The target was ribonuclease VapC from Actinomycetes.

Target sequence: MIYLDASALVTFVVRRRNAEALDAFLSAHEDVTCTSTIGFVETVRTCDQIGGFPNLMATLLRDHNEIKVTDVIRDAAARVPGLVRSLDAIHVASAEQLGSELTALVTYDSRMAESARKAGLPVAMPGAE

Starting minibinder sequence: MTVLERLRRFKRRFQRFFRFFLGLFPEAREWAEENGIIERAASMSAEELEAAIDSLEELLAGSENPEIRDYLPEVRKFKAQFQEILAEGRQ

All structures, and all gains, losses and unchanged outcomes, were computed rather than measured.

## Candidate 1: position 24

The starting design served as the first baseline. In binder helix 1, p.Leu24Gln replaced a leucine resting against target Gln97. The candidate scored far below the baseline and was discarded. No reliable binding mode emerged, which this small contact did not readily explain.

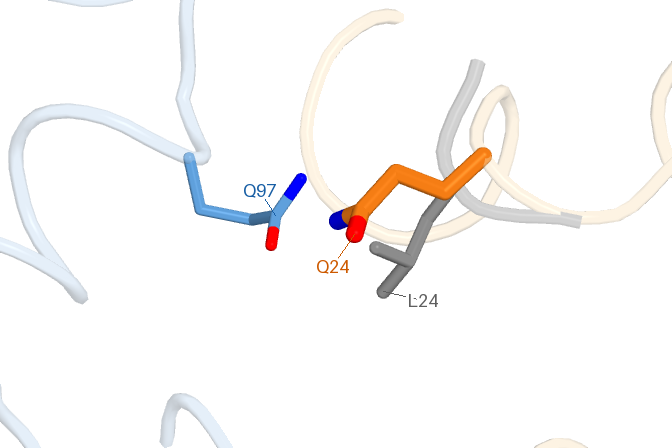
The p.Leu24Gln replacement overlaid on the earlier pose beside target Gln97, with the old side chain gray, the new orange and target residues blue. The close-ups each come from a single predicted structure, whose polar contacts are dashed; the text follows the consensus of the predictions, so the two can differ.

## Candidate 2: positions 16, 19, 20 and 74

Before p.Arg16Leu/p.Arg19Ser/p.Phe20Ser/p.Glu74Thr, both arginines formed salt bridges with target Glu101, and Arg16 also with Asp31. Binder Phe20 lay against target Met1, Ile67, Gln97 and Leu98, while Glu74 hydrogen-bonded to target Asn65 and Glu66. Predicted affinity fell sharply. The binder could not be placed confidently, plausibly because polar and hydrophobic anchors disappeared together.

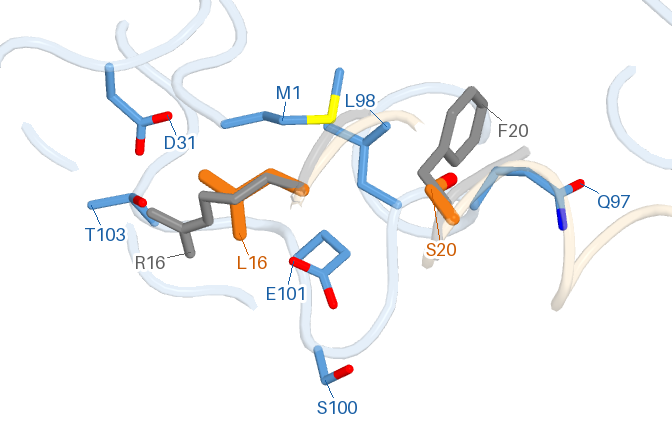
Overlay of p.Arg16Leu/p.Phe20Ser on the earlier pose, near target Met1, Asp31, Leu98 and Glu101.

## Candidate 3: position 74

In helix 5, p.Glu74Ser shortened the residue bonded to target Asn65 and the Glu66 backbone. This was expected to reduce affinity greatly. The pose became uncertain; serine was probably too short to reach those partners.

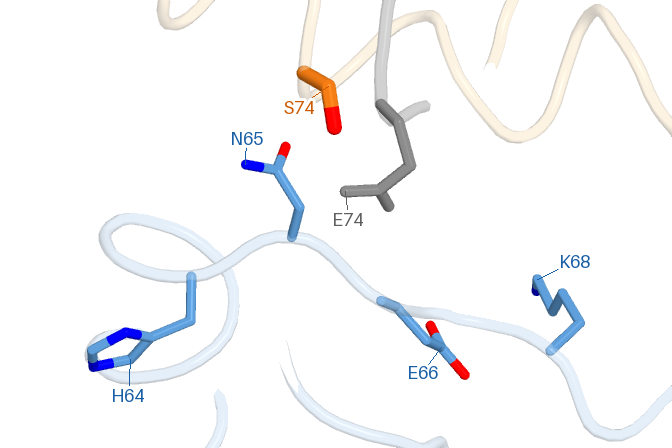
The p.Glu74Ser site beside target Asn65 and Glu66.

## Candidate 4: position 13

The helix 1 replacement p.Arg13Lys altered a residue touching target Asp31 and Val32. It scored above the baseline and was carried forward. Lysine kept the same charge and neighbours, so the contacts left the gain unexplained.

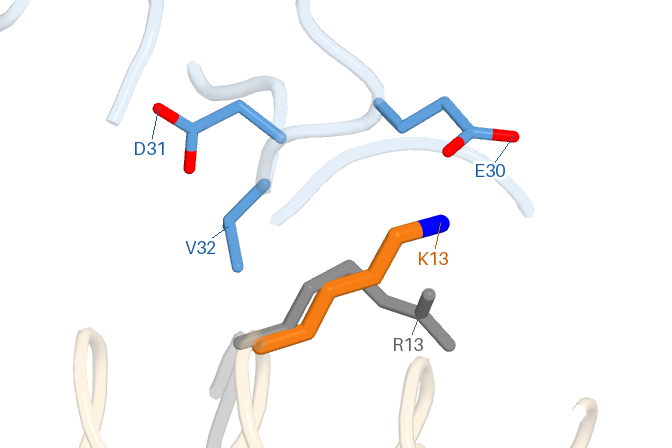
The p.Arg13Lys site with target Glu30, Asp31 and Val32.

## Candidate 5: positions 16 and 24

With p.Arg16Lys/p.Leu24Gln, the binder exchanged an arginine engaging target Asp31, Glu101 and Thr103, and the leucine beside target Gln97. The pair was expected to enhance affinity and entered the baseline. Lys16 kept the Asp31 salt bridge, Gln24 only grazed the target, and binder Glu67 gained a hydrogen bond to the target Asp71 backbone. Since Gln24 had fared poorly alone, its effect apparently depended on the surrounding sequence.

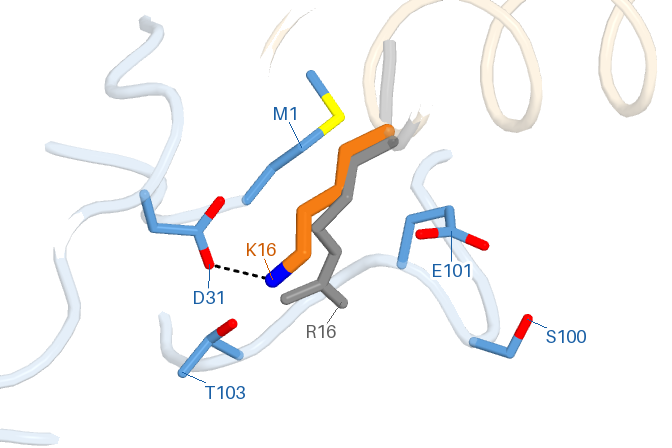
The p.Arg16Lys site near target Asp31, Glu101 and Thr103.

## Candidate 6: positions 20 and 78

Two rings grew in p.Phe20Trp/p.Phe78Trp, one on the target's Met1/Ile67/Leu98 patch and one in helix 5 against target Asn65. The candidate scored below the baseline. Trp20 stayed on the patch and bonded to the target Gln97 backbone, while Trp78 reached target Val32 and bonded to Asn65. Despite these additions, an indole may have fitted the patch less well.

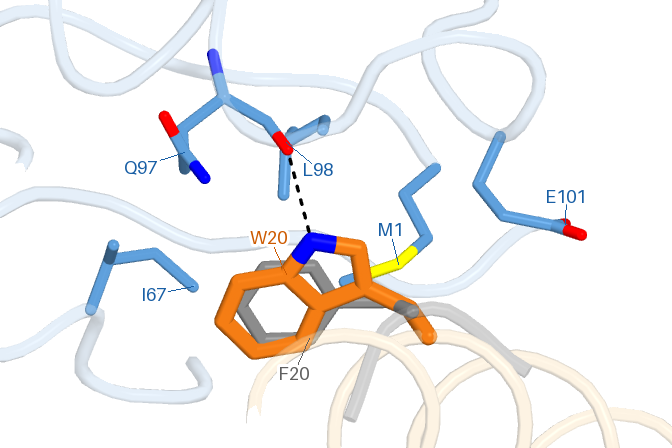
The p.Phe20Trp site among target Met1, Ile67, Gln97 and Leu98.

## Candidate 7: positions 18 and 20

In p.Phe18Leu/p.Phe20Trp, the same replacement on the hydrophobic patch accompanied one at a helix 1 position lacking steady target contact. The combination was predicted to destabilize the complex strongly. Trp20 sat as in the preceding candidate, but binder Glu67 lost target Thr70 and Asp71. Suspicion again fell on Trp20, although Leu18, still off the interface, might have disturbed the binder's own packing.

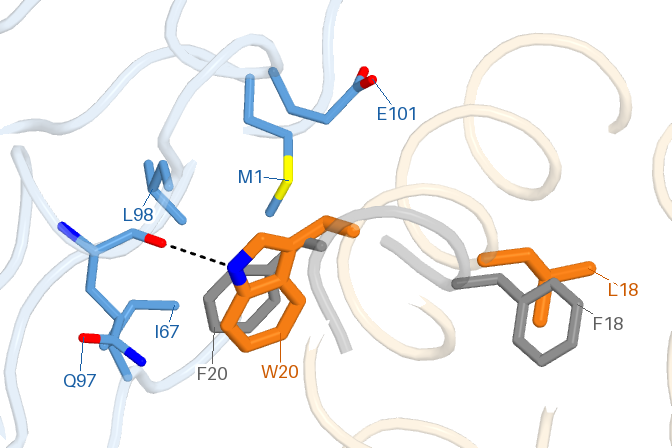
The p.Phe18Leu/p.Phe20Trp sites with target Met1, Ile67 and Leu98.

## Candidate 8: positions 4, 17, 78 and 81

The set p.Leu4Glu/p.Phe17Trp/p.Phe78Trp/p.Gln81Arg spanned helices 1 and 5. Leu4 had no steady target partner, Phe17 brushed target Met1 and Asn65, Phe78 leaned on Asn65, and Gln81 skimmed target Arg62. Modelled affinity rose, and all four were retained. Both tryptophans met Asn65, Trp78 added target Val32, and Arg81 hydrogen-bonded to Asn65 and the Arg62 backbone; Glu4 remained unengaged. Fuller enclosure of Asn65 probably helped, though no replacement was isolated.

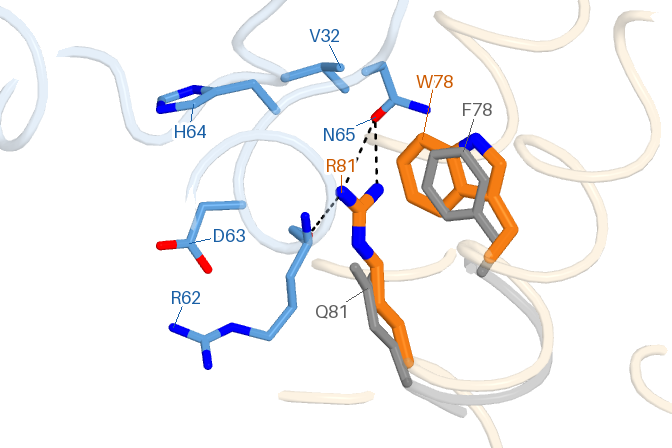
The p.Phe78Trp/p.Gln81Arg sites with target Val32, Arg62 and Asn65.

## Candidate 9: positions 77 and 81

In helix 5, p.Lys77Gln/p.Arg81Tyr replaced residues bonded to the target backbone, at Leu61 and His64 for lysine and Arg62 for arginine. The result scored far below the baseline. No dependable pose was found, suggesting that these backbone carbonyls favored long, positively charged donors.

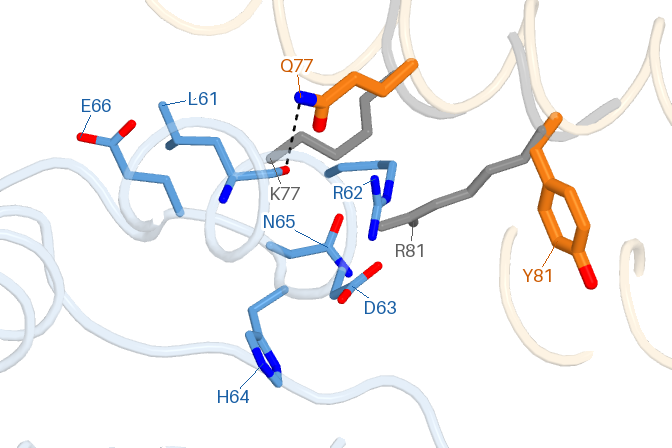
The p.Lys77Gln/p.Arg81Tyr sites beside target Leu61, Arg62 and His64.

## Candidate 10: positions 16 and 67

The pair p.Lys16Glu/p.Glu67Tyr changed the lysine paired with target Asp31 and the helix 5 glutamate contacting target Thr70 and Asp71. A large affinity loss was predicted. Glu16 bonded to the target backbone at Met1 and Val32 but lay near acidic Asp31 and Glu101, making repulsion a likely cause. Tyr67 kept its neighbours without the backbone hydrogen bond.

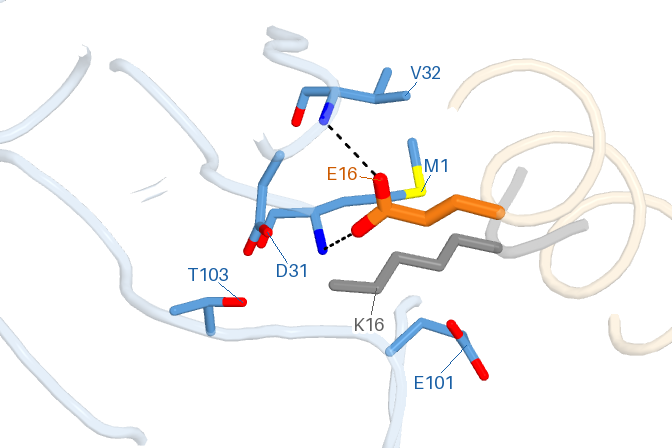
The p.Lys16Glu site near target Met1, Asp31 and Glu101.

## Candidate 11: position 24

The glutamine changed by p.Gln24Arg hydrogen-bonded to target Gln97 in this baseline. The replacement was expected to reduce affinity. Arginine bonded to target Thr70 instead, and binder Glu67 lost its bond to target Asp71, apparently an unfavorable trade.

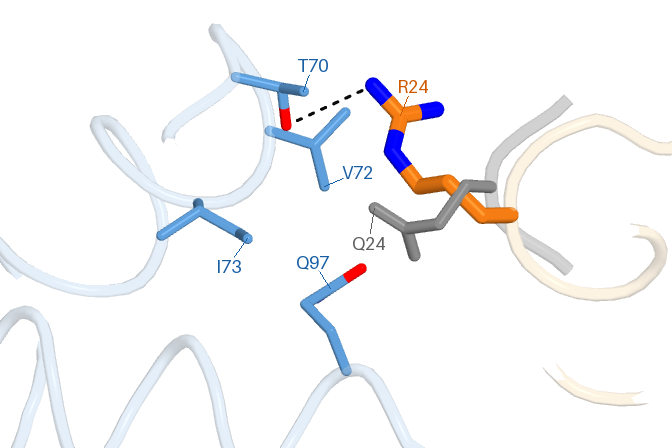
The p.Gln24Arg site with target Thr70 and Gln97.

## Candidate 12: positions 16 and 71

Before p.Lys16Arg/p.Tyr71Leu, the lysine paired with target Asp31, and the helix 5 tyrosine lay against target Lys68 and bonded to its backbone. Computed affinity dropped steeply. Arg16 preserved the salt bridge, but Leu71 made no lasting contact, and the binder shifted, drawing Phe20 away from target Ile67 and Gln97. The tyrosine may have helped fix the binder's orientation.

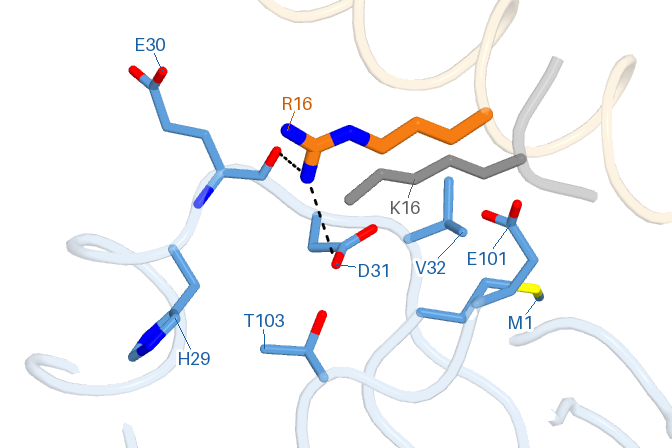
The p.Lys16Arg site beside target Asp31 and Glu101.

## Candidate 13: positions 13 and 67

The replacements p.Lys13Arg/p.Glu67Lys affected contacts with target Asp31 and Val32, and with Thr70 and Asp71, respectively. They were predicted to destabilize the complex markedly. Arg13 formed a salt bridge with target Glu30, and Lys67 with Asp71, but binder Gln24 and Tyr71 lost their hydrogen bonds. The new charge pairs seemingly could not compensate.

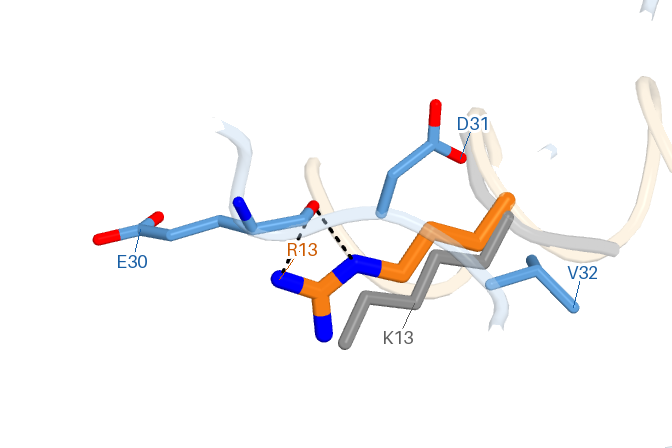
The p.Lys13Arg site with target Glu30, Asp31 and Val32.

## Candidate 14: positions 10, 24, 60 and 78

In p.Phe10His/p.Gln24Leu/p.Leu60Ala/p.Trp78Phe, Phe10 (helix 1) and Leu60 (helix 4) lacked steady target contacts, whereas Gln24 bonded to target Gln97 and Trp78 touched target Val32 and Asn65. This candidate scored below the baseline. Leu24 merely touched Gln97, Phe78 missed Val32, and binder Arg81 lost its hydrogen bonds. Tryptophan may have supported Arg81, although the replacements outside the interface could also have mattered.

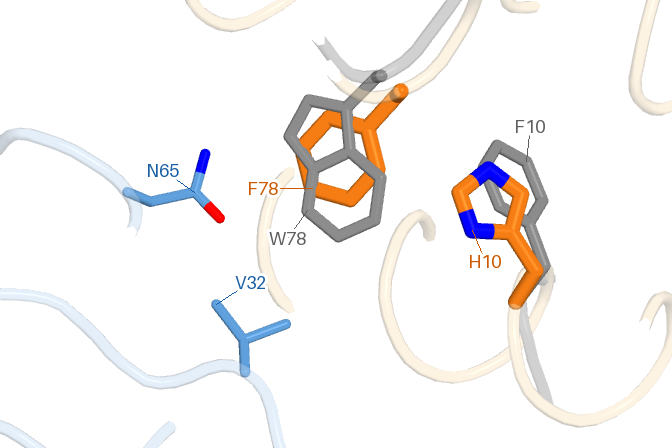
The p.Phe10His/p.Trp78Phe sites with target Val32 and Asn65.

## Candidate 15: positions 71 and 74

Both residues in p.Tyr71Ala/p.Glu74Lys had bonded to the target backbone, at Lys68 and Glu66 respectively. Expected affinity was greatly reduced. Ala71 lost contact, Lys74 bonded to the target Leu61 backbone, and the repositioned binder lost its salt bridges to target Glu30 and Asp31. The original pair probably held helix 5 in register.

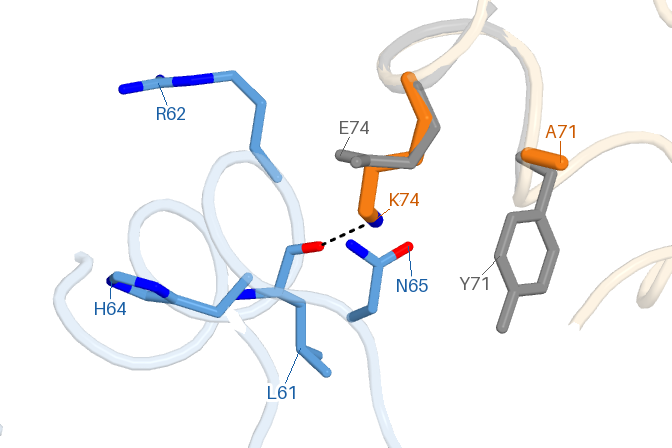
The p.Tyr71Ala/p.Glu74Lys sites near target Leu61 and Asn65, with the old binder overlaid on the new pose.

## Candidate 16: position 77

The single replacement p.Lys77Ala truncated the lysine bonded to the target backbone at Leu61 and His64. It scored far below the baseline. Alanine made no steady contact, and binder Trp78 and Arg81 lost interactions with target Asn65, suggesting that lysine also steadied its neighbours.

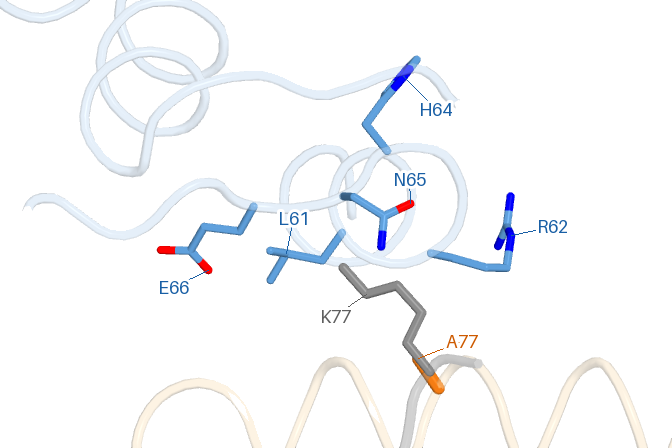
The p.Lys77Ala site beside target Leu61, His64 and Asn65.

## Candidate 17: positions 9 and 20

In helix 1, p.Arg9Asp/p.Phe20Ile replaced the salt-bridge partner of target Glu30 and the ring on the hydrophobic patch. Strong destabilization of the complex was predicted. Asp9 disengaged, and Ile20 touched target Met1, Leu98 and Glu101 but missed Ile67 and Gln97. Charge reversal and poorer coverage could both have contributed.

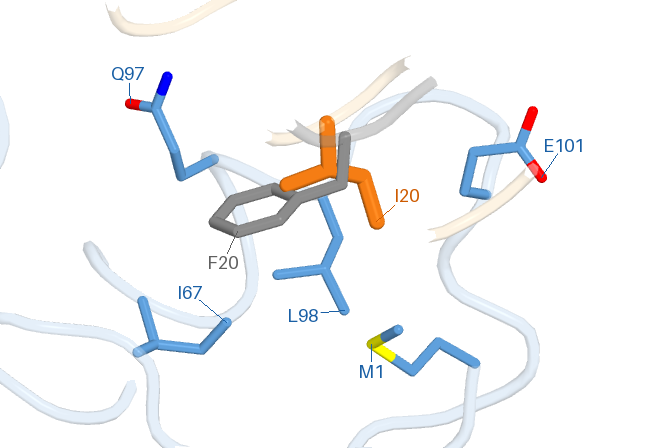
The p.Phe20Ile site among target Met1, Ile67, Gln97 and Leu98.

## Candidate 18: positions 19 and 20

The pair p.Arg19Lys/p.Phe20Leu changed an arginine resting on target Glu101 and the adjacent phenylalanine on the hydrophobic patch. Modelled affinity fell heavily. No trustworthy pose remained, perhaps because leucine could not reproduce the flat ring, though Lys19 was not tested separately.

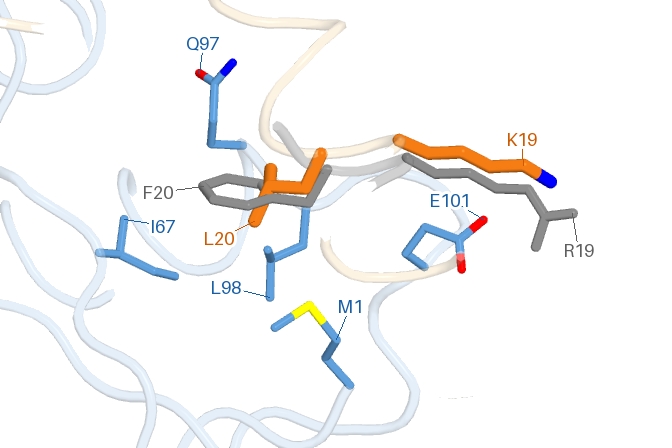
The p.Arg19Lys/p.Phe20Leu sites with target Met1, Ile67, Leu98 and Glu101.

## What the predictions favored

Candidate 8 was best overall and scored far above the start, carrying p.Leu4Glu/p.Arg13Lys/p.Arg16Lys/p.Phe17Trp/p.Leu24Gln/p.Phe78Trp/p.Gln81Arg.

Final sequence: MTVEERLRRFKRKFQKWFRFFLGQFPEAREWAEENGIIERAASMSAEELEAAIDSLEELLAGSENPEIRDYLPEVRKWKARFQEILAEGRQ

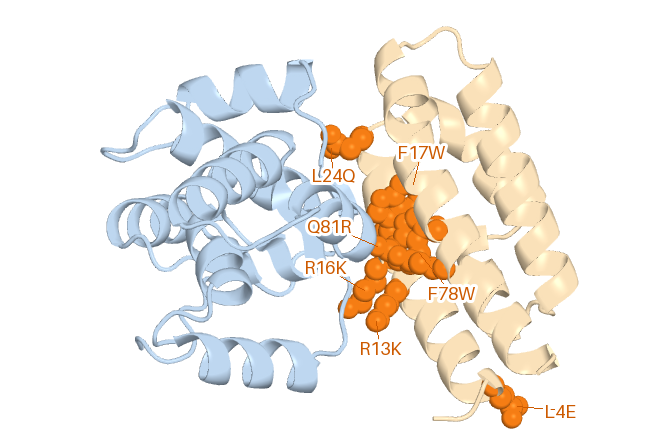
The final complex, with the target pale blue, the binder pale orange and replaced side chains as orange spheres.

On binder helix 1, the predictions favored positive residues facing the target's acidic loops: Arg9 at Glu30, Lys13 and Lys16 at Asp31, and Arg19 at Glu101. They also favored Phe20 on the target's Met1/Ile67/Leu98 patch, although its alternatives always accompanied other replacements. Gln24 suited target Gln97 in the later sequence context.

On helix 5, they favored side chains that hydrogen-bonded to the target backbone: Glu67, Tyr71, Glu74, Lys77 and Arg81. Single replacements gave the clearest support for Glu74 and Lys77. Large aromatic residues at binder positions 17 and 78 completed the packing around target Asn65.

The predictions argued against shortening these anchors, resizing Phe20, or placing acids at binder positions 9 and 16. Nor did they support matching charges by proximity alone: binder Glu67 and Glu74 both lay near target acids, yet candidates carrying lysine at either position scored far lower.